# Tuning a minibinder against SsrA-binding protein

The target was SsrA-binding protein from Sutterella, the partner of tmRNA in rescuing stalled bacterial ribosomes. Its site combined exposed backbone and small hydrophobic patches with many basic side chains.

Target sequence: MALIQNKRARHDYAIEEKYEAGIVLRGWEVKSVRASRAQINLAHIYVREGELFLCNAHMTPADQVCTHETLETNRTRKLLMHKKEIAKLIGKVERAGYTLVPLDLHFTRGRVKLSLALARGKREFEKRADESKKEWKREQERLMKKDARGRHVL

Starting minibinder, 78 residues: MFEITAYYVDEDGEDMILFFKEAESRDALRANLAEAAEYLSEDFGASNPEVVDSDGDRKTWEFTAASGRALYIRWVRQ

In silico complex, binder last:
């Protein structure tokens, strides 16, 4: 069961391959993830010196966190993955036009794991169609509420 | 209730968590400690545990990873 999901991933990207990595967290961050006090929908994966990092993942301190130190809610966090897999993913990102997208955070056997994907951005046409469908549905909902308030329909 | 963690200490002195579980019994505590030790051994080549902190409510072991970095396993009674 995924504790934290990146719902924007399916909206913005066509997911092609999924992978799993460990993630290195501070003690208060682990408790935040367990309490579902984290967001990864604006997060991205950065490549540096042959390693992968999760950037811009926001974690909100849980009530049990010690207050002695400044807490960095958006710090860059190192991902744990076998070196051969990292090299393969980096090659695909650099040569084949893929991007790496975070999908979810979850626990497996005491370890915090990040699901991530090789993905391509959705074509602009597909995004427009999806947005148009959502706009139409929102407008239908407004009209129904106006009628439900007893306002004149004309 | 017992809290079990495996971690290393980064350059800023922060505990960086590699493994986290809770246990409600001593049997579960024993199993979780074994699982944490197996994880550190398999993924980081950790060996040579030494007790570095112990009292009735907590205990910490220090391991040496294949890289030479110190790794820790700790339990704390909540």
């Amino acid at each position: 069961m995924a504790l934290i999901q990146n719902k924007r991933a399916r909206h913005d990207y066509a997911i092609e391959e999924k992978y799993e990595a460990g993630i290195v967290l501070r003690g208060w961050e682990v408790k935040s993830v367990r309490a579902s006090r984290a967001q990864i929908n604006l997060a991205h994966i950065y490549v540096r010196e042959g390693e992968l990092f999760l950037c811009n993942a926001h974690m909100t301190p849980a009530d049990q966190v010690c207050t002695h130190e400044t807490l960095e809610t958006n710090r860059t966090r190192k991902l744990l993955m076998h070196k051969k897999e990292i090299a393969k993913l980096i090659g695909k990102v650099e040569r084949a036009g893929y991007t790496l997208v975070p999908l979810d955070l979850h626990f497996t056997r005491g370890r915090v794991k990040l699901s991530l994907a090789l993905a391509r951005g959705k074509r602009e046409f597909e995004k427009r169609a999806d947005e148009s469908k959502k706009e139409w549905k929102r407008e239908q909902e407004r009209l129904m509420k106006k009628d439900a308030r007893g306002r004149h329909v004309l | 209730m017992f809290e079990i963690t495996a971690y290393y200490v980064d350059e800023d002195g922060e505990d960086m968590i590699l493994f986290f579980k809770e246990a409600e019994s001593r049997d579960a505590l024993r199993a979780n400690l074994a699982e944490a030790a197996e994880y550190l051994s398999e993924d980081f080549g950790a060996s040579n545990p030494e007790v570095v902190d112990s009292d009735g409510d907590r205990k910490t072991w220090e391991f040496t990873a294949a890289s030479g970095r110190a790794l820790y396993i700790r339990w704390v009674r909540q």

The binder's second strand lay across the site, hydrogen bonding to the backbone of target loop residues L25 and G110 and reaching helical residues V30 and R34. All structures and binding changes here were predicted by a computational model, not measured. Each candidate was made from the incumbent, the best design so far, and compared with it.

## 1. M16→Y and F44→M

Binder M16, on strand 2, rested against target V24 and R26, while F44, on helix 1, grazed target L80. For this binder, the pair was predicted to hinder binding severely. The model could not place the candidate reliably, leaving no contacts to interpret.

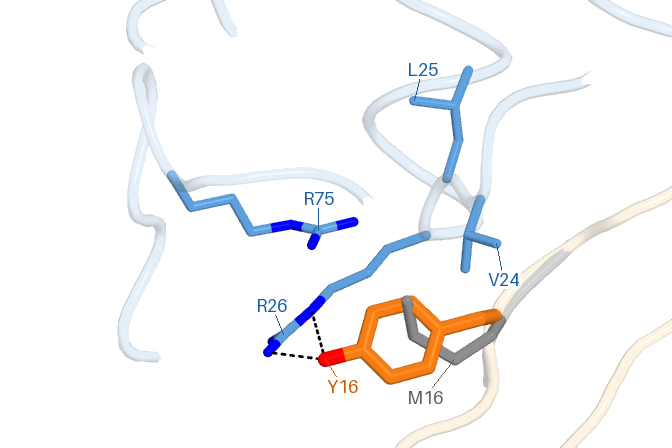
M16→Y, with the old side chain gray, the new one orange, and target V24, L25, R26 and R75 blue. Throughout, dashed lines are the polar contacts of just the one model drawn; the text follows the consensus of the predictions, so the two can differ.

## 2. Y8→W, M16→L and L18→Q

Binder Y8, on strand 1, shared target V24 with M16, and L18, on strand 2, skimmed target L80, G110 and R111. Given these replacements, the model expected greatly diminished binding. No dependable arrangement emerged. A polar glutamine may have suited the L80 patch poorly, but its effect was not isolated.

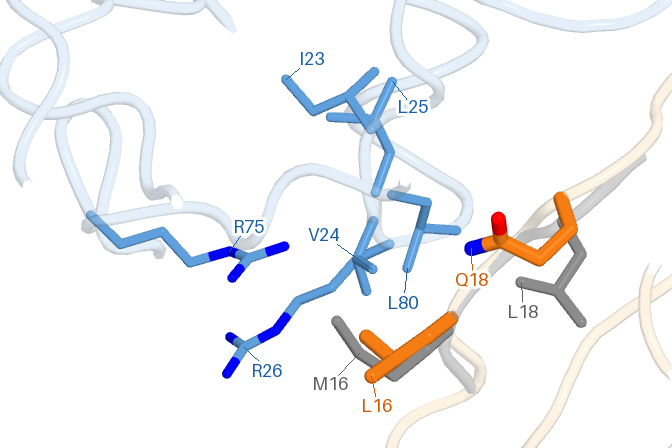
M16→L and L18→Q near target V24, R26 and L80.

## 3. I17→T and F20→A

On strand 2, binder I17 contacted target L25, R26, G27 and V30, and F20 covered target V30 and R34. Basically, the pair pushed predicted binding sharply downward. There was no trustworthy complex, plausibly because the smaller side chains stripped hydrophobic cover from V30.

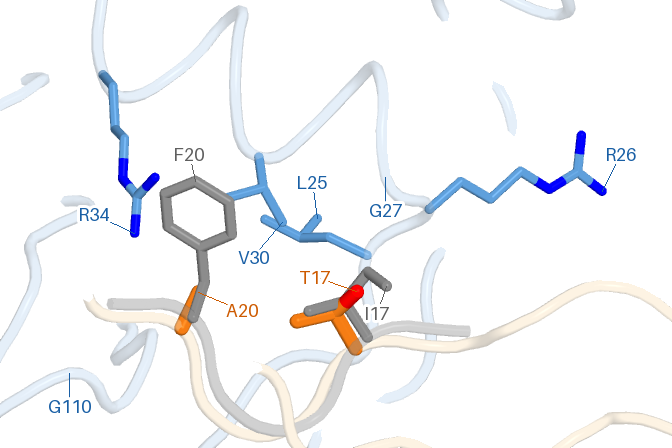
I17→T and F20→A near target L25, V30 and R34.

## 4. D12→R and F19→Y

Binder D12 sat in a loop without a consistent partner, and F19, on strand 2, lay against target G110. The prediction placed this candidate above the incumbent, and both replacements were carried forward.

Y19 kept the G110 contact, while R12 came near the similarly charged target R26. Binder E35 gained contact with target R109, and binder E14 no longer sat near target E69. Those indirect changes may have outweighed the new repulsion.

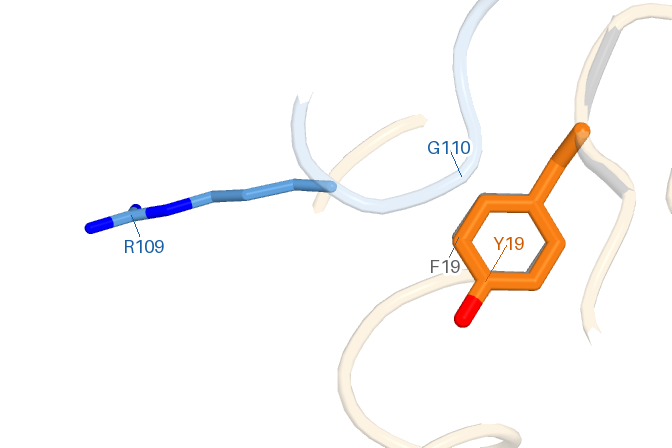
F19→Y beside target R109 and G110.

## 5. K21→E and Y39→F

Binder K21, on strand 2, touched target R109 and G110, and Y39, on helix 1, leaned on target R111. The predicted call was essentially no change, so the incumbent stayed. E21 traded the R109 contact for a hydrogen bond to the G110 backbone, perhaps an even exchange, and F39 still met R111.

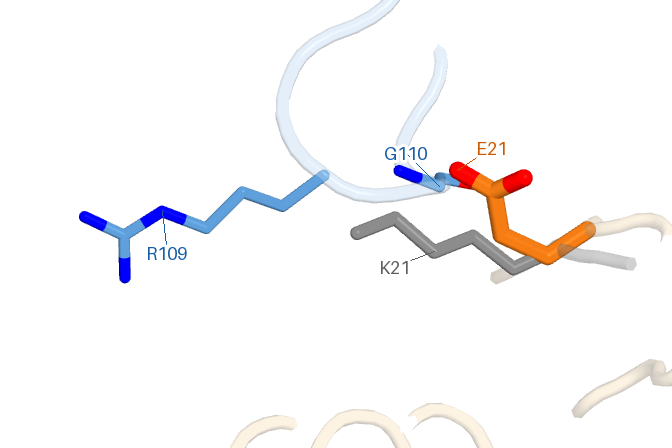
K21→E beside target R109 and G110.

## 6. I17→M and F20→M

Binder I17 and F20 both touched target V30, and their backbones bonded to target L25 and G110, respectively. For this binder, the two methionines were modelled as roughly binding-neutral and were not adopted. Those contacts survived, though binder E22 lost its salt bridge to target R34. Flexible hydrophobic chains apparently covered V30 adequately.

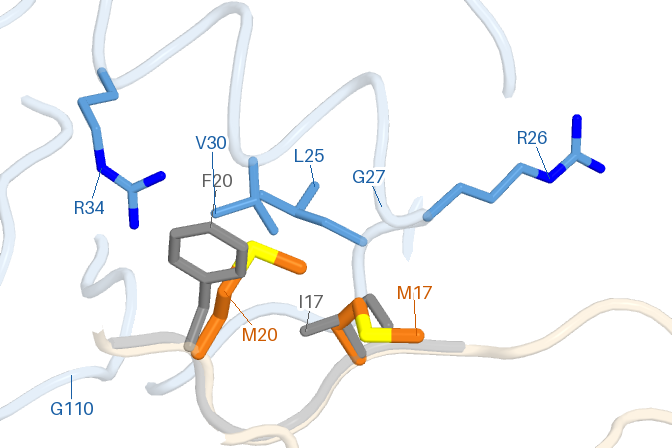
I17→M and F20→M near target L25, V30 and G110.

## 7. F20→M, K21→E and Y39→F

Binder F20 met target V30 and R34, K21 met target R109 and G110, and Y39 met target R111. Given all three replacements, the model expected about the same binding, leaving the incumbent in place.

The binder shifted. M20 touched target V30 and K31 and made a backbone hydrogen bond to R34, while E21 bonded to G110. Loss of binder E22's bridge to R34 may have offset these gains.

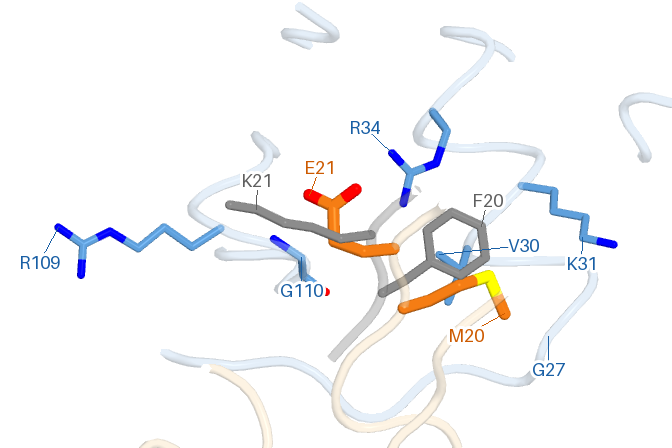
F20→M and K21→E near target V30, K31, R34 and G110.

## 8. D15→E, F20→M and K21→E

Binder D15, on strand 2, brushed target L25, R26 and G27. F20 still covered target V30 and R34, with K21 against target R109 and G110. This set pushed predicted binding upward, and all three entered the incumbent.

E15 stayed peripheral. M20 and E21 made the contacts seen in candidate 7, but E21 also formed a salt bridge to R34 as binder E22 lost its own. That bridge may explain the gain, although this candidate also differed from candidate 7 in having E15 and Y39.

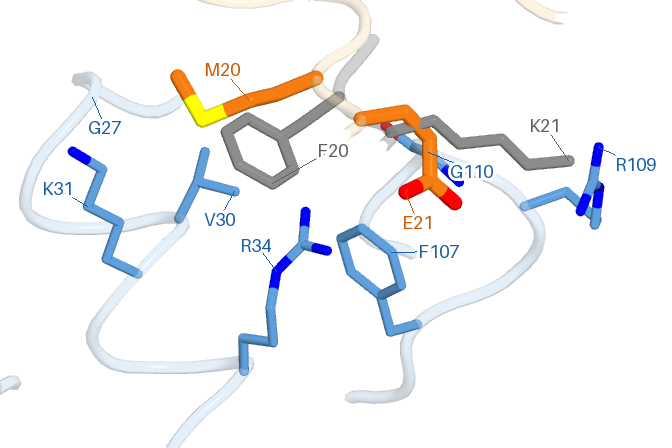
F20→M and K21→E among target V30, K31, R34, F107 and G110.

## 9. L18→I and Y39→H

Binder L18 lightly touched target L80, G110 and R111, and Y39 rested on that same arginine. The model placed the candidate far below the incumbent and found no convincing way to seat it. Altered branching at 18 or the smaller, more polar ring at 39 could have disturbed packing.

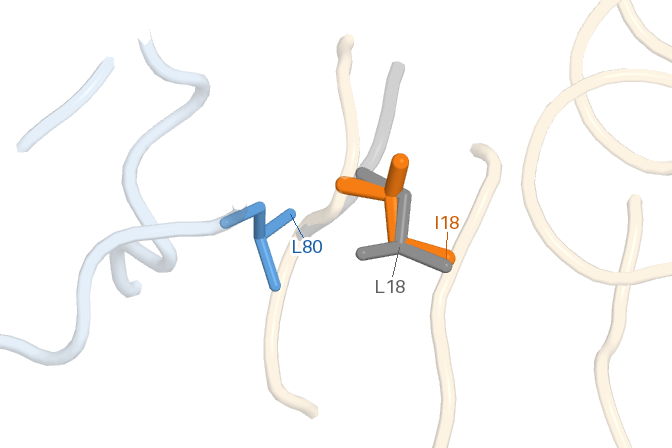
L18→I near target L80, laid onto the earlier design's pose.

## 10. M20→L and Y39→F

Binder M20 contacted target V30 and K31, and Y39 contacted target R111. The predicted call was much weaker binding. L20 kept V30 and its backbone bonds but lost K31, while F39 stayed on R111. Since F39 had appeared in neutral candidates, leucine's shorter, branched shape was the likelier cause, though unproven.

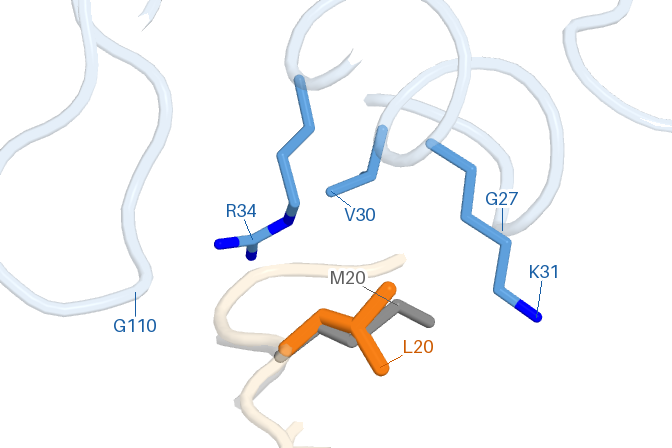
M20→L near target V30, K31 and R34.

## 11. E15→M, Y19→M and Y39→I

Binder E15 grazed target L25 and R26, while Y19 and Y39 lay on target G110 and R111, respectively. For this binder, the trio was predicted to hinder binding badly, and its placement was uncertain. Flat rings fit well against glycine backbone and arginine, so removing both may have been costly.

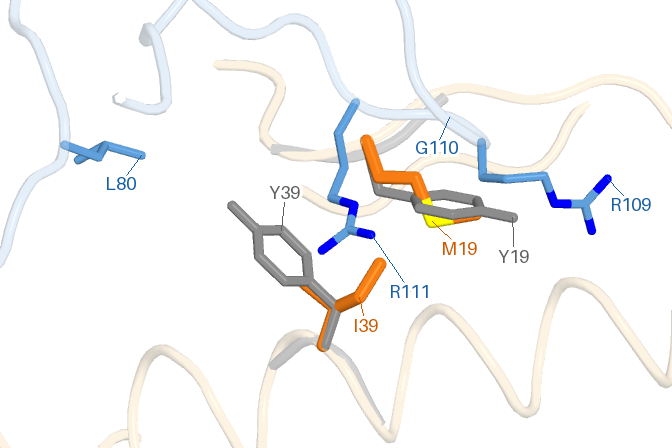
Y19→M and Y39→I near target G110 and R111, laid onto the earlier design's pose.

## 12. Y8→H, E14→M and E35→D

Binder Y8 covered target V24. E14, on strand 2, and E35, on helix 1, formed salt bridges with target R26 and R109, respectively. Given these replacements, expected binding was greatly diminished. D35 kept its bridge, but H8 hardly reached V24 and M14 touched R26 without pairing charges. Either loss could have contributed.

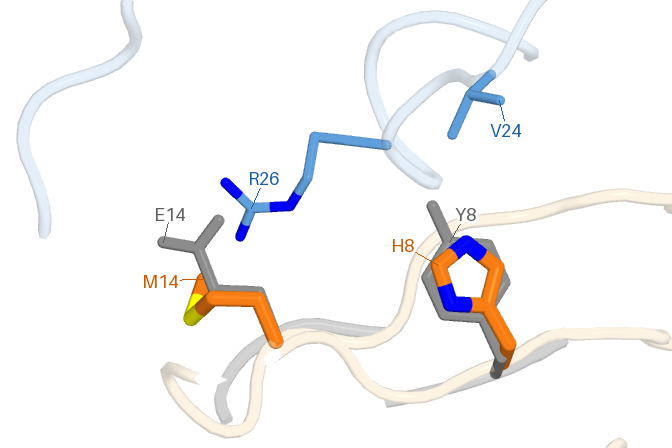
E14→M and Y8→H beside target V24 and R26.

## 13. E14→D, E35→D and Y39→F

Binder E14, E35 and Y39 engaged target R26, R109 and R111, respectively. Basically, these conservative replacements pushed predicted binding downward. D14 and F39 kept their interactions, but D35 only brushed R109. Aspartate had held that bridge in candidate 12, so its shorter reach may have made the pairing less dependable.

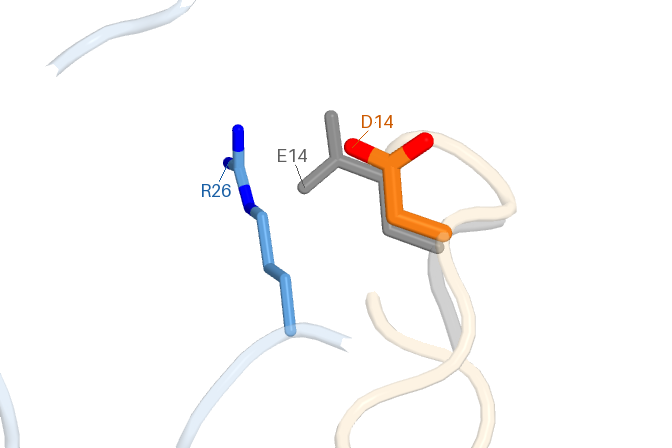
E14→D beside target R26.

## 14. I17→M and F63→Y

Binder I17 touched target L25, R26, G27 and V30, whereas F63, on strand 4, had no lasting target contact. The prediction put the candidate above the incumbent, and both replacements were kept.

M17 retained R26, V30 and the backbone bond to L25. Y63 remained off the interface, and binder E21 lost its bridge to target R34. These contacts did not explain the gain.

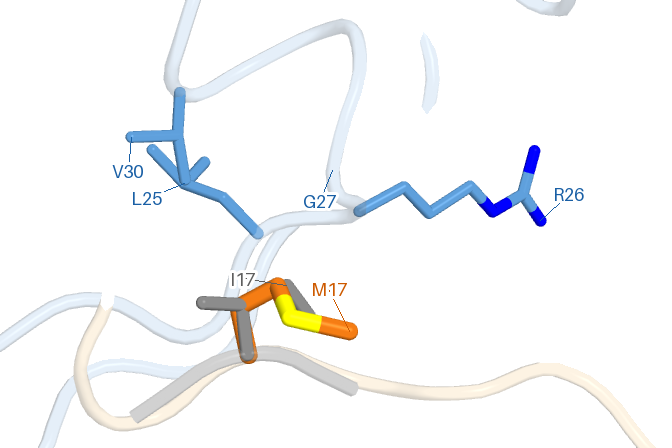
I17→M near target L25, R26, G27 and V30.

## 15. Y8→W and Y39→W

Binder Y8 sat against target V24, and Y39 against target R111. The predicted call was a large reduction in binding. Both tryptophans kept those partners, and binder E14 gained a bridge to target R26, so the contacts offered no explanation. Excess bulk was one possibility.

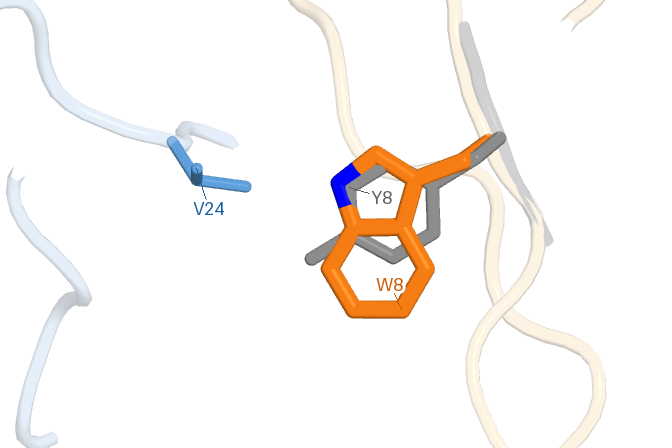
Y8→W beside target V24.

## 16. R12→D, M16→E and M20→F

Binder R12, still near target R26, now bridged to target E72. M16 covered target V24 and R26, and M20 covered target G27 and V30. For this binder, the combination was predicted to hinder binding greatly.

E16 gained salt bridges to target R26 and R75, but D12 lost E72. F20 touched target V30, K31 and R34 without methionine's backbone bond to R34. The new charge pairs apparently could not repay those losses or the cost of putting a carboxylate beside V24.

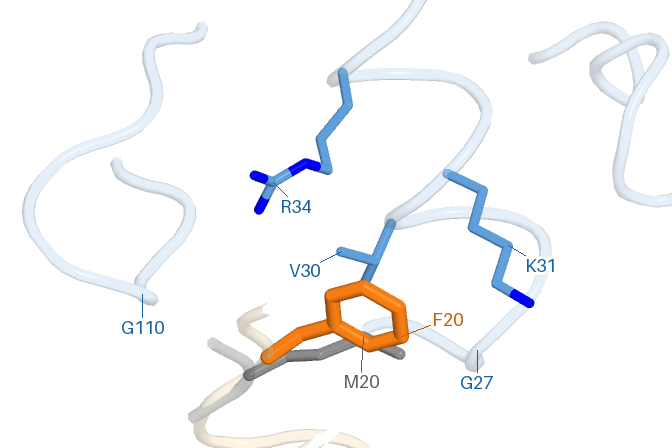
M20→F near target V30, K31 and R34.

## 17. L18→F and F44→Y

Binder L18 and F44 both made glancing contact with target L80. Given the two larger side chains, the model expected far weaker binding. It produced no reliable complex, so crowding near L80 remained a guess.

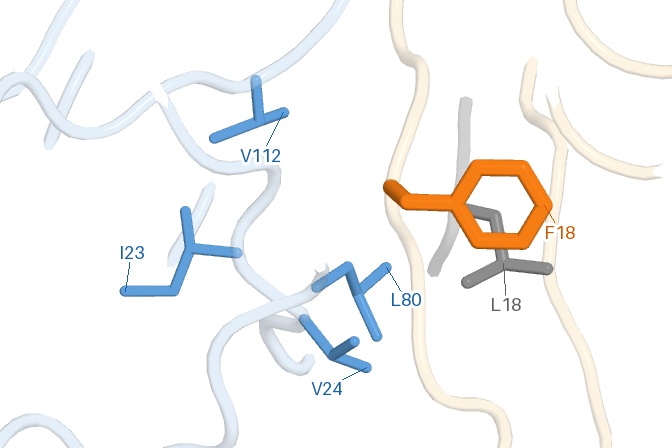
L18→F near target I23, V24, L80 and V112.

## 18. R12→M and L18→Y

Binder R12 paired with target E72, and L18 skimmed target L80, G110 and R111. The replacements pushed predicted binding steeply downward.

Y18 settled against L80 and hydrogen bonded to R111, which also gained a bridge from binder D43. However, M12 lost E72, binder M17 left target R26, and binder E14 approached the acidic target E69. Gains on one side may have come at the other's expense.

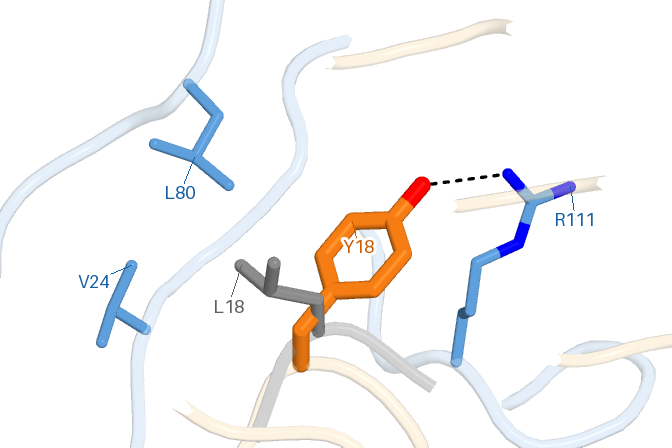
L18→Y near target V24, L80 and R111.

## 19. M17→W and Y39→E

Binder M17 lay against target R26 and V30, and Y39 against target R111. The model placed this candidate far below the incumbent.

W17 contacted target G27, V30 and K31, and E39 bridged to R111. Meanwhile, binder R12 lost target E72, and binder M20 lost G27 and its backbone bond to target R34. The bulky indole may have displaced its neighbors, though losing the ring at 39 could also have mattered.

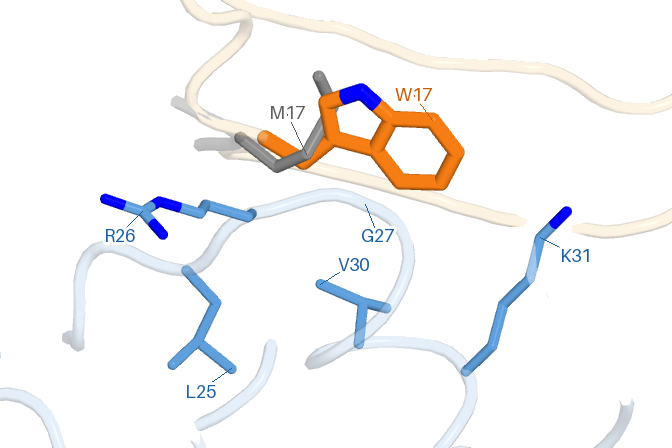
M17→W near target G27, V30 and K31.

## What this target wanted from a binder

Candidate 14 was the best overall, with a confidently modelled interface and far better predicted binding than the start. It carried D12→R, D15→E, I17→M, F19→Y, F20→M, K21→E and F63→Y.

Final sequence: MFEITAYYVDERGEEMMLYMEEAESRDALRANLAEAAEYLSEDFGASNPEVVDSDGDRKTWEYTAASGRALYIRWVRQ

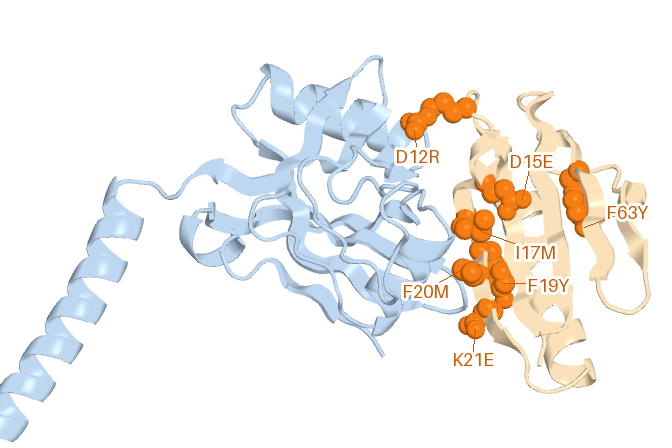
The final complex, with the target pale blue, the binder pale orange, and side chains changed from the start as orange spheres.

The predictions favored a strand anchored by backbone bonds from binder positions 17 and 20 to target L25 and G110, with flexible hydrophobic side chains, here methionines, over target V30. Around that core, they favored keeping binder Y8 and M16 on target V24, and tyrosine-sized rings at 19 and 39 against target G110 and R111. At the rim, the preferred design paired binder E3, R12 and E35 with target K31, E72 and R109, respectively, while binder E21 hydrogen bonded to G110.

Replacements always came in groups, so preferences at single positions remained inferences. The predictions disfavored candidates that replaced binder M16 or L18, shrank 17 and 20 together, put leucine at 20, or introduced tryptophan at 8, 17 or 39. Even on this basic surface, they favored preserving the existing fit over adding salt bridges at its expense.